# Side-chain changes in a nanobody against Imm1

The target is the immunity protein Imm1 from Bacillota.

Target sequence: MLMHVVSNQGEFDCRSKDEIETIIRQSTQIPYDDIWLSGEYEYPCLTITLNGADACLHYFLNGDGDFWQSVGTCERVVSFVSGNGAPDFTPENAVITLDQAIQCMRLFFDTLQRPDCIAWRSM

Starting nanobody, numbered sequentially: EVQLVESGGGLVQPGRSLTLSCAASGFLIILFELGWYRQAPGKQRELVAAIRYDSLTYADSVKGRFTISRDNAKNSIYLQMNSLRPEDTALYYCAAYDLKDKTGYWGQGTQVTVSS

Structure prediction before any mutation:
Amino acid sequence: MLMHVVSNQGEFDCRSKDEIETIIRQSTQIPYDDIWLSGEYEYPCLTITLNGADACLHYFLNGDGDFWQSVGTCERVVSFVSGNGAPDFTPENAVITLDQAIQCMRLFFDTLQRPDCIAWRSM
Amino acid sequence: EVQLVESGGGLVQPGRSLTLSCAASGFLIILFELGWYRQAPGKQRELVAAIRYDSLTYADSVKGRFTISRDNAKNSIYLQMNSLRPEDTALYYCAAYDLKDKTGYWGQGTQVTVSS
């Protein structure tokens, strides 16, 4: 499968989960990233918002407002930076680990479905 | 094409209220980060309030007085401004940030003047 990846590092067309995992791990070492993953079409898409090894995920079924946010595994408050002068994003109970984010990416790559390895909240 | 149209500005006395509206077209507002910014003469443009998904942000100077809201059915955001002060006098802009394309869009602005 060819997966389109939009990141602060650039735009990529990835043919393997390992390529995408590398991009995600590299993005933990920049001040912020908001990574968008999609297949042949713009939707469904999975987004991974990063602050270091802390992640907040969204799965968008379509462009019509059907989407879900990750449900967190810790109570820590994490602020996710938006790099173009937009306000910081500080979601409640939505932070998951980097390993969980990568597992979600790998399931999304295989199925394009909302990954079932974490809990989700409908938005 | 992306368009943002502000309305609701005007001249008001201190202590009064105004509601600003921003009608968006060409995109669904739920998929963007939206906000109100203001610029007073001789000052830099500053954030007033923003909304991203269900997360709200306010500038310290307006907390408790201003409220941002979103109406997805009307594809619009609003700014309820209560207890207005002369320091709130500014040109108020609606802004949208496409989280995927990382592109910002601005409206033309609506003037709010608070004076006796």
């Amino acid at each position: 499968m060819l997966m389109h990846v939009v990141s602060n590092q650039g735009e990529f067309d990835c043919r393997s989960k390992d390529e995408i995992e590398t991009i995600i791990r590299q993005s933990t070492q920049i001040p912020y990233d908001d990574i968008w993953l999609s297949g042949e079409y713009e939707y469904p898409c999975l987004t991974i918002t990063l602050n270091g090894a802390d992640a907040c995920l969204h799965y968008f079924l379509n462009g019509d407002g059907d989407f879900w946010q990750s449900v967190g595994t810790c109570e820590r408050v994490v602020s996710f930076v938006s790099g173009n002068g937009a306000p910081d994003f500080t979601p409640e109970n939505a932070v998951i680990t980097l390993d969980q984010a990568i597992q979600c990416m790998r399931l999304f790559f295989d199925t394009l479905q909302r990954p079932d390895c974490i809990a989700w909240r409908s938005m | 094409e992306v368009q943002l149209v502000e309305s609701g500005g005007g001249l008001v006395q201190p202590g009064r209220s105004l509601t600003l509206s921003c009608a968006a077209s060409g995109f669904l507002i739920i998929l963007f980060e939206l906000g109100w910014y203001r610029q007073a003469p001789g000052k830099q443009r500053e954030l007033v309030a923003a909304i991203r998904y269900d997360s709200l942000t306010y500038a310290d100077s307006v907390k408790g007085r201003f409220t941002i809201s979103r109406d997805n059915a009307k594809n619009s955001i609003y700014l309820q401004m209560n207890s207005l002060r002369p320091e709130d006098t500014a040109l108020y802009y609606c802004a949208a940030y496409d989280l995927k394309d990382k592109t910002g869009y601005w409206g033309q602005g609506t003037q709010v003047t608070v004076s006796s």

All structures and effects on binding described here come from computed models of the complex, not from measurements.

## K100R

The predicted grip of the K100R mutant neither tightens nor loosens. In CDR3, arginine keeps the lysine's packing against target Trp36 and salt bridge to Glu42. It adds a hydrogen bond to target Ser38, perhaps offset by the loss of one between binder Lys102 and target Asn8. The starting design remains the template, the best design so far.

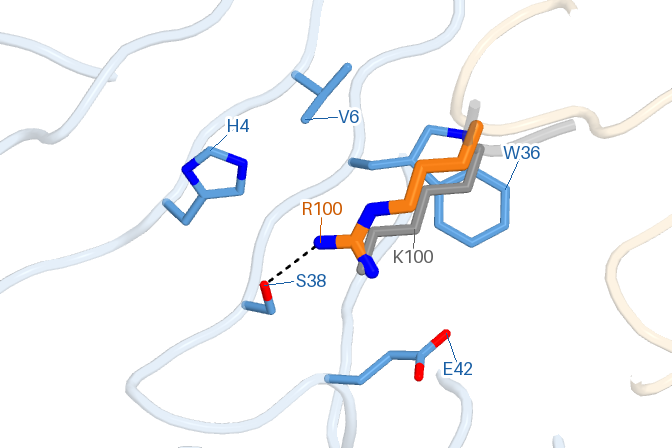
K100R is shown with the old side chain in gray, the new in orange, and target residues including Trp36, Ser38 and Glu42 in blue. In every panel, a dashed line is a polar contact in that particular model; the text follows the consensus of the predictions, so the two can differ.

## R52Q and L99M

In modelled binding, the R52Q/L99M mutant underperforms the template. Arg52 in CDR2 pairs with target Asp34, hydrogen-bonds to Ser82 and lies against Phe89, while binder Leu99 makes a backbone hydrogen bond with target Trp36. Neutral glutamine cannot form the salt bridge, but the mutant has no reliable placement and neither change is isolated.

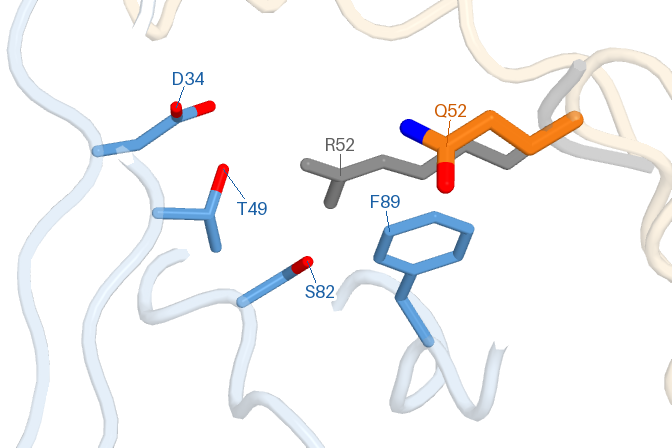
R52Q is overlaid on the template's pose near target Asp34, Ser82 and Phe89.

## Y53F and L99Y

The Y53F/L99Y mutant is expected to bind less avidly than the template. Tyr53 in CDR2 nestles among target His58, Phe60, Phe67 and Phe89. Phenylalanine removes only its hydroxyl, while tyrosine adds bulk at binder position 99. The modelled complex is too uncertain to show which matters.

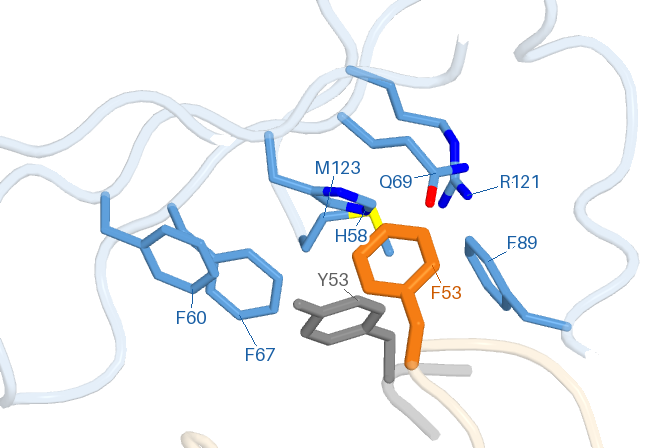
Y53F is overlaid on the template's pose among target His58, Phe60, Phe67 and Phe89.

## Y53S

The Y53S change seems to hurt predicted binding. No dependable pose emerges, but serine is presumably too small and polar to replace a ring among the target's aromatic side chains.

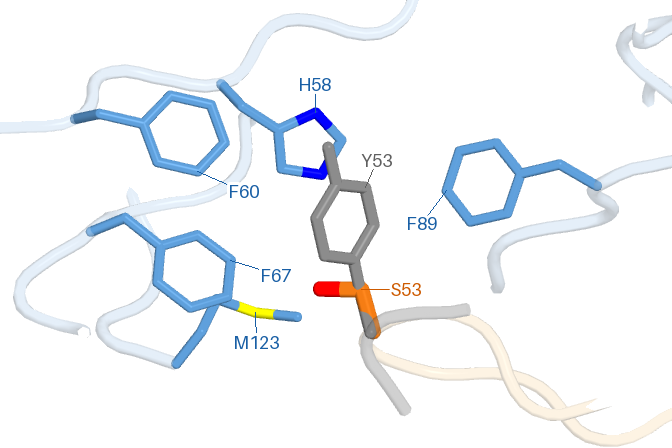
Y53S is superimposed on the template's pose beside target His58, Phe60, Phe67 and Phe89.

## L99V and K100M

The computed grip of the L99V/K100M mutant loosens. Methionine could still lie against target Trp36 but lacks the charge to pair with Glu42, and valine branches close to the CDR3 backbone. Either may contribute, as the new contacts are unresolved.

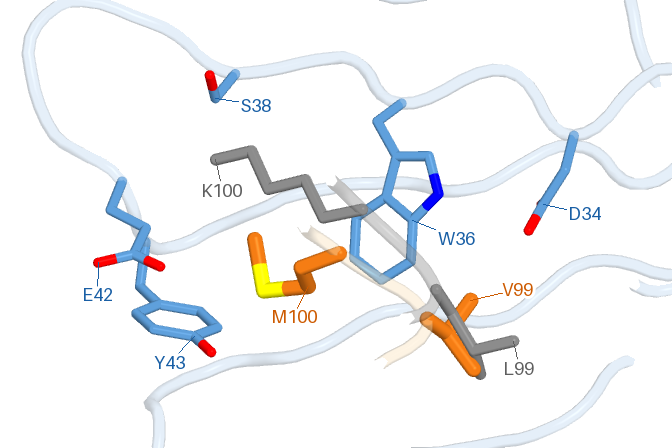
L99V and K100M appear with target Asp34, Trp36 and Glu42.

## R52K

The R52K mutant falls short of the template in predicted binding. Its placement is uncertain, but charge alone appears insufficient here. Lysine may be unable to engage target Asp34, Ser82 and Phe89 together as arginine does with its broad, flat guanidinium group.

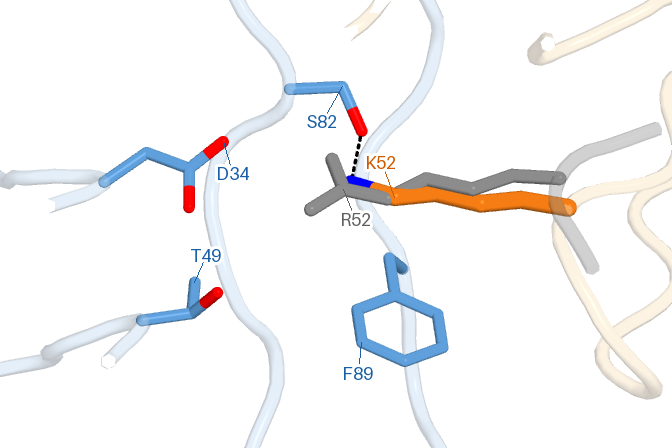
R52K appears with target Asp34, Thr49, Ser82 and Phe89.

## Y53M and D54F

The Y53M/D54F mutant is predicted to bind less avidly than the template. Asp54 in CDR2 forms a salt bridge with target Arg121 and touches Met123. Losing that charge or the neighbouring binder ring could be costly, though no trustworthy pose distinguishes the two.

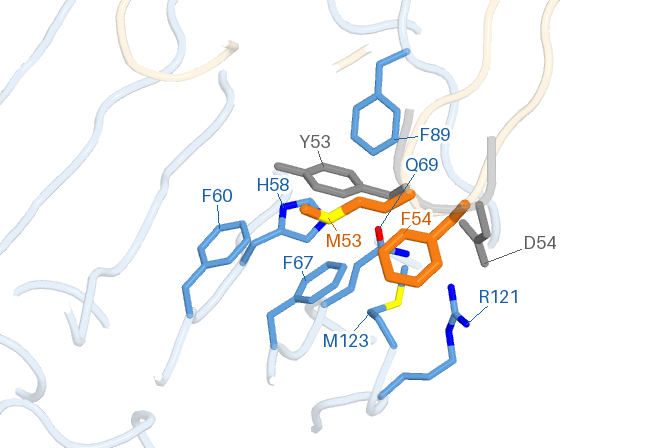
Y53M and D54F are overlaid on the template's pose near target Phe67, Arg121 and Met123.

## D54S and Y97F

Together, D54S and Y97F appear to weaken modelled binding. Serine gives up the charge facing target Arg121, and phenylalanine lacks the hydroxyl with which CDR3 Tyr97 probably bonds to target Asn84. The mutant cannot be placed reliably, so both explanations remain tentative.

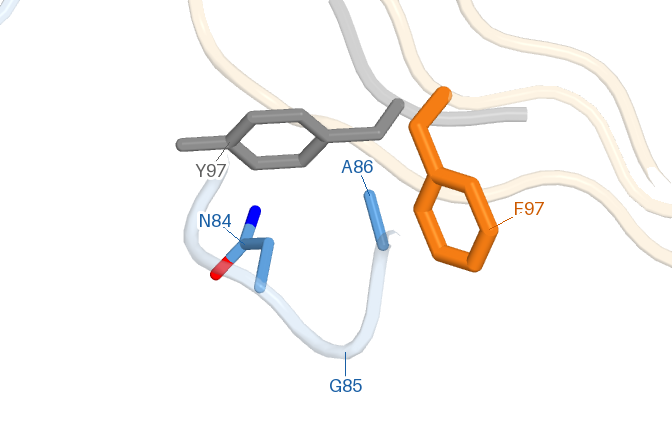
Y97F is shown beside target Asn84, Gly85 and Ala86.

## G104W

The predicted grip of the G104W mutant tightens. Gly104 in CDR3 has no lasting target contact, whereas tryptophan rests against target Ala86, plausibly burying more nonpolar surface. Binder Ser55 also gains packing with target Thr90, while binder Tyr97 loses its packing with target Asn84. This mutant becomes the template.

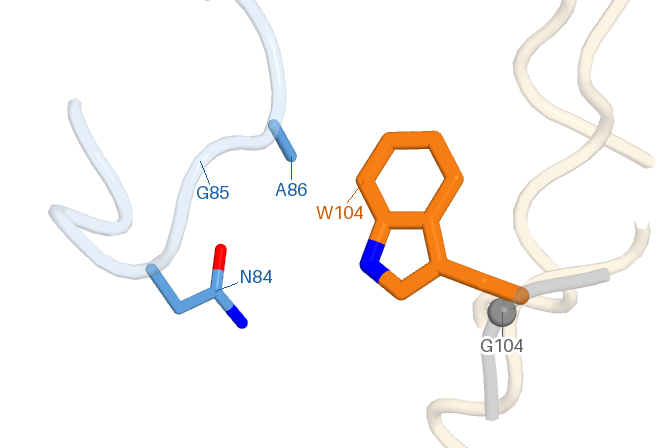
G104W is shown beside target Asn84, Gly85 and Ala86.

## R52W and Y53T

In computed binding, the R52W/Y53T mutant falls far below the template. There, binder Arg52 engages target Tyr32, Asp34 and Phe89, and binder Tyr53 occupies the aromatic patch. Removing both the charge and the tyrosine ring may undo the CDR2 anchor, although the new arrangement is undetermined.

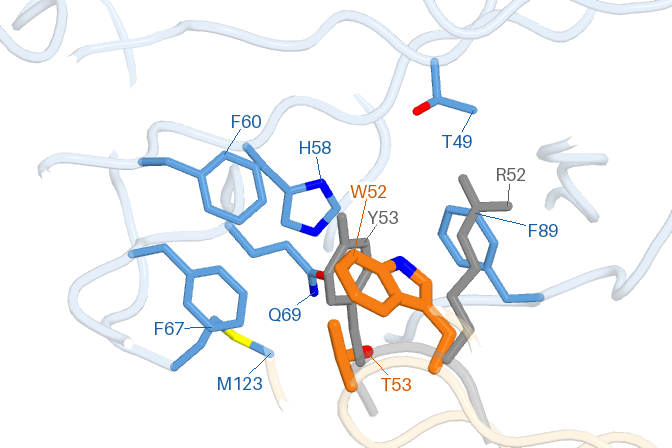
R52W and Y53T appear with target His58, Phe60, Phe67 and Phe89.

## Y53A and L99I

The Y53A/L99I mutant is expected to bind far less avidly than the template. Binder Leu99 now only grazes target Asp34 and Trp36, so the lost ring is the likelier cause, in line with Y53S. Without a credible pose, a contribution from isoleucine remains possible.

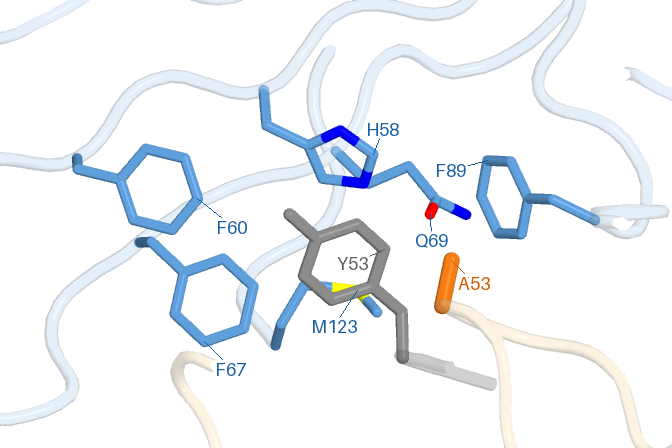
Y53A is superimposed on the template's pose among target His58, Phe60, Phe67 and Phe89.

## E33L

The E33L change seems to help predicted binding greatly. Both side chains reach from CDR1 to target Pro87, but leucine can cover that nonpolar ring without the probable cost of burying a charge. Binder Arg52 and Tyr97 gain hydrogen bonds to target Ser82, although the Glu42 salt bridge, a bond to Asp88 and packing against Thr90 on the target are lost. E33L is carried forward.

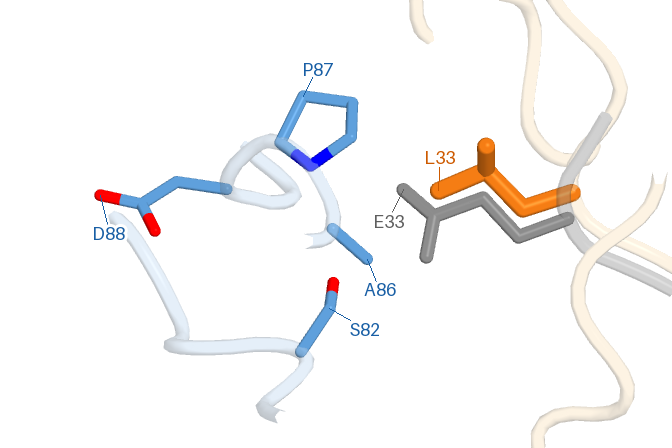
E33L is shown with target Ser82, Ala86, Pro87 and Asp88.

## I30R and W104Q

The modelled grip of the I30R/W104Q mutant loosens. In CDR1, arginine trades isoleucine's packing against target Phe67 for hydrogen bonds to the Gly65 and Met123 backbones. Glutamine loses tryptophan's contacts with target Asn84 and Ala86. The new polar contacts, including a restored salt bridge to target Glu42, apparently fail to compensate.

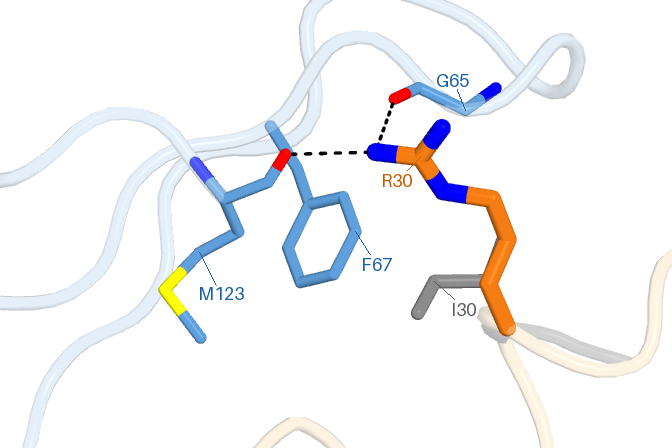
I30R is shown with target Gly65, Phe67 and Met123.

## S55V and K100R

The S55V/K100R mutant outperforms the template in predicted binding. In CDR2, valine gives up serine's hydrogen bond to the target Thr90 backbone but extends packing from Phe89 to Thr90 and Pro91. Binder Arg100 stays against target Trp36, pairs with Glu42 and bonds to Tyr43. K100R alone is neutral in the starting design, which points toward valine, but the background differs. Both changes are kept.

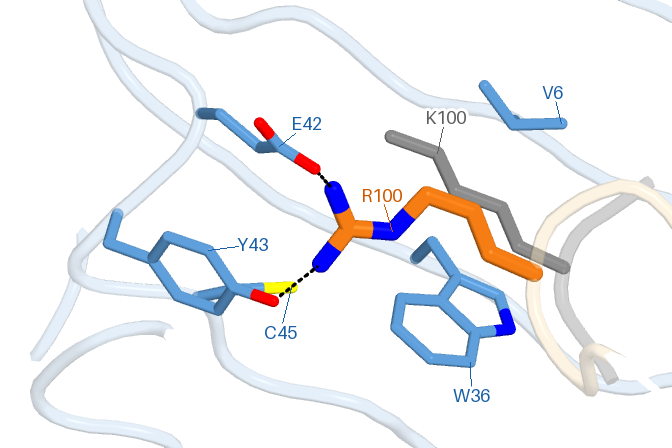
K100R appears with target Trp36, Glu42 and Tyr43.

## V55Y and L99W

The V55Y/L99W mutant is predicted to bind much less avidly than the template. Tyrosine bonds to target Gln69 but no longer covers Thr90, and tryptophan settles against target Trp36. Binder Tyr97 loses its contacts with target Ser82 and Gly83. The larger rings may shift the fit, but the contacts do not readily explain so large a drop.

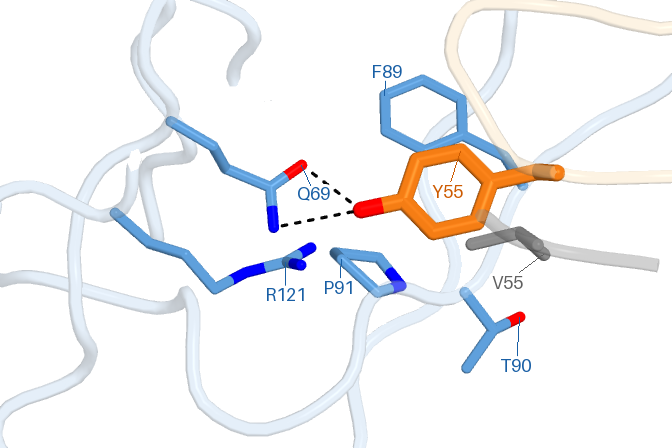
V55Y appears with target Gln69, Phe89, Thr90 and Pro91.

## L34A and D101R

The L34A and D101R changes together seem to improve computed binding. In CDR3, an aspartate with no stable target partner becomes an arginine paired with target Glu42. Binder position 34 makes no steady contact in either form but could act indirectly. Binder Tyr37 gains a bond to target Gly85, binder Ala50 meets target Pro87, and binder Tyr97 switches from target Ser82 and Gly83 to Asn84. Both changes are kept, with their separate contributions unknown.

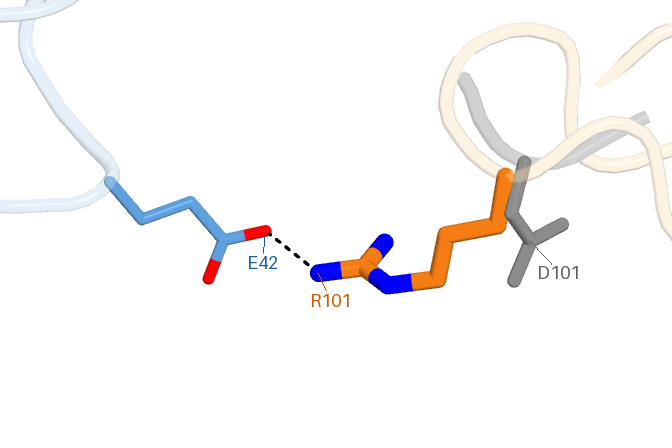
D101R is shown with target Glu42.

## The E33L/L34A/S55V/K100R/D101R/G104W design

The best design of the series has a confidently modelled interface and is predicted to bind far better than the starting nanobody.

Final sequence: EVQLVESGGGLVQPGRSLTLSCAASGFLIILFLAGWYRQAPGKQRELVAAIRYDVLTYADSVKGRFTISRDNAKNSIYLQMNSLRPEDTALYYCAAYDLRRKTWYWGQGTQVTVSS

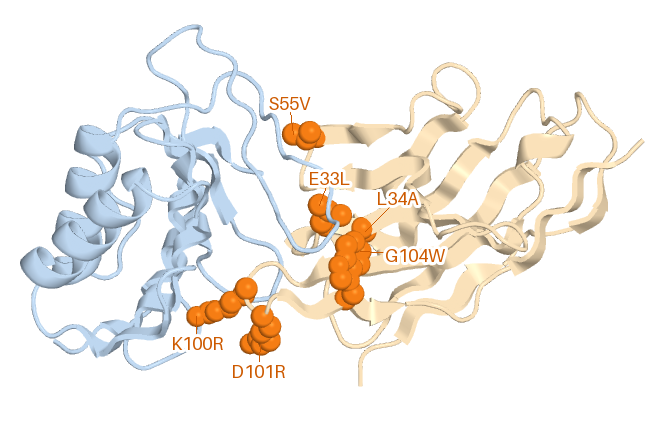
The final complex shows the target in pale blue, the binder in pale orange and the side chains that differ from the start as orange spheres.

## What the predictions favor

The predictions favor nonpolar cover for the target loop from Ala86 to Pro91. Binder Leu33 against target Pro87 and binder Trp104 against target Ala86 are each supported by a single change, with leucine giving the larger gain. Binder Val55, supported only as part of a pair, extends that cover.

In CDR2, the models favor Arg52 beside target Ser82 and Phe89, and Tyr53 in the target's aromatic patch. Paired changes also suggest matching charges, with binder Asp54 facing target Arg121 and binder Arg100 and Arg101 facing target Glu42. They likewise suggest keeping binder Ile30 against target Phe67 and binder Tyr97 near target Asn84.

On the binder, the predictions disfavor glutamate at 33, even the conservative lysine at 52, small side chains at 53, and bulky aromatics at 55 and 99 together. Extra hydrogen bonds are not expected to guarantee tighter binding, particularly when they come at the expense of nonpolar packing.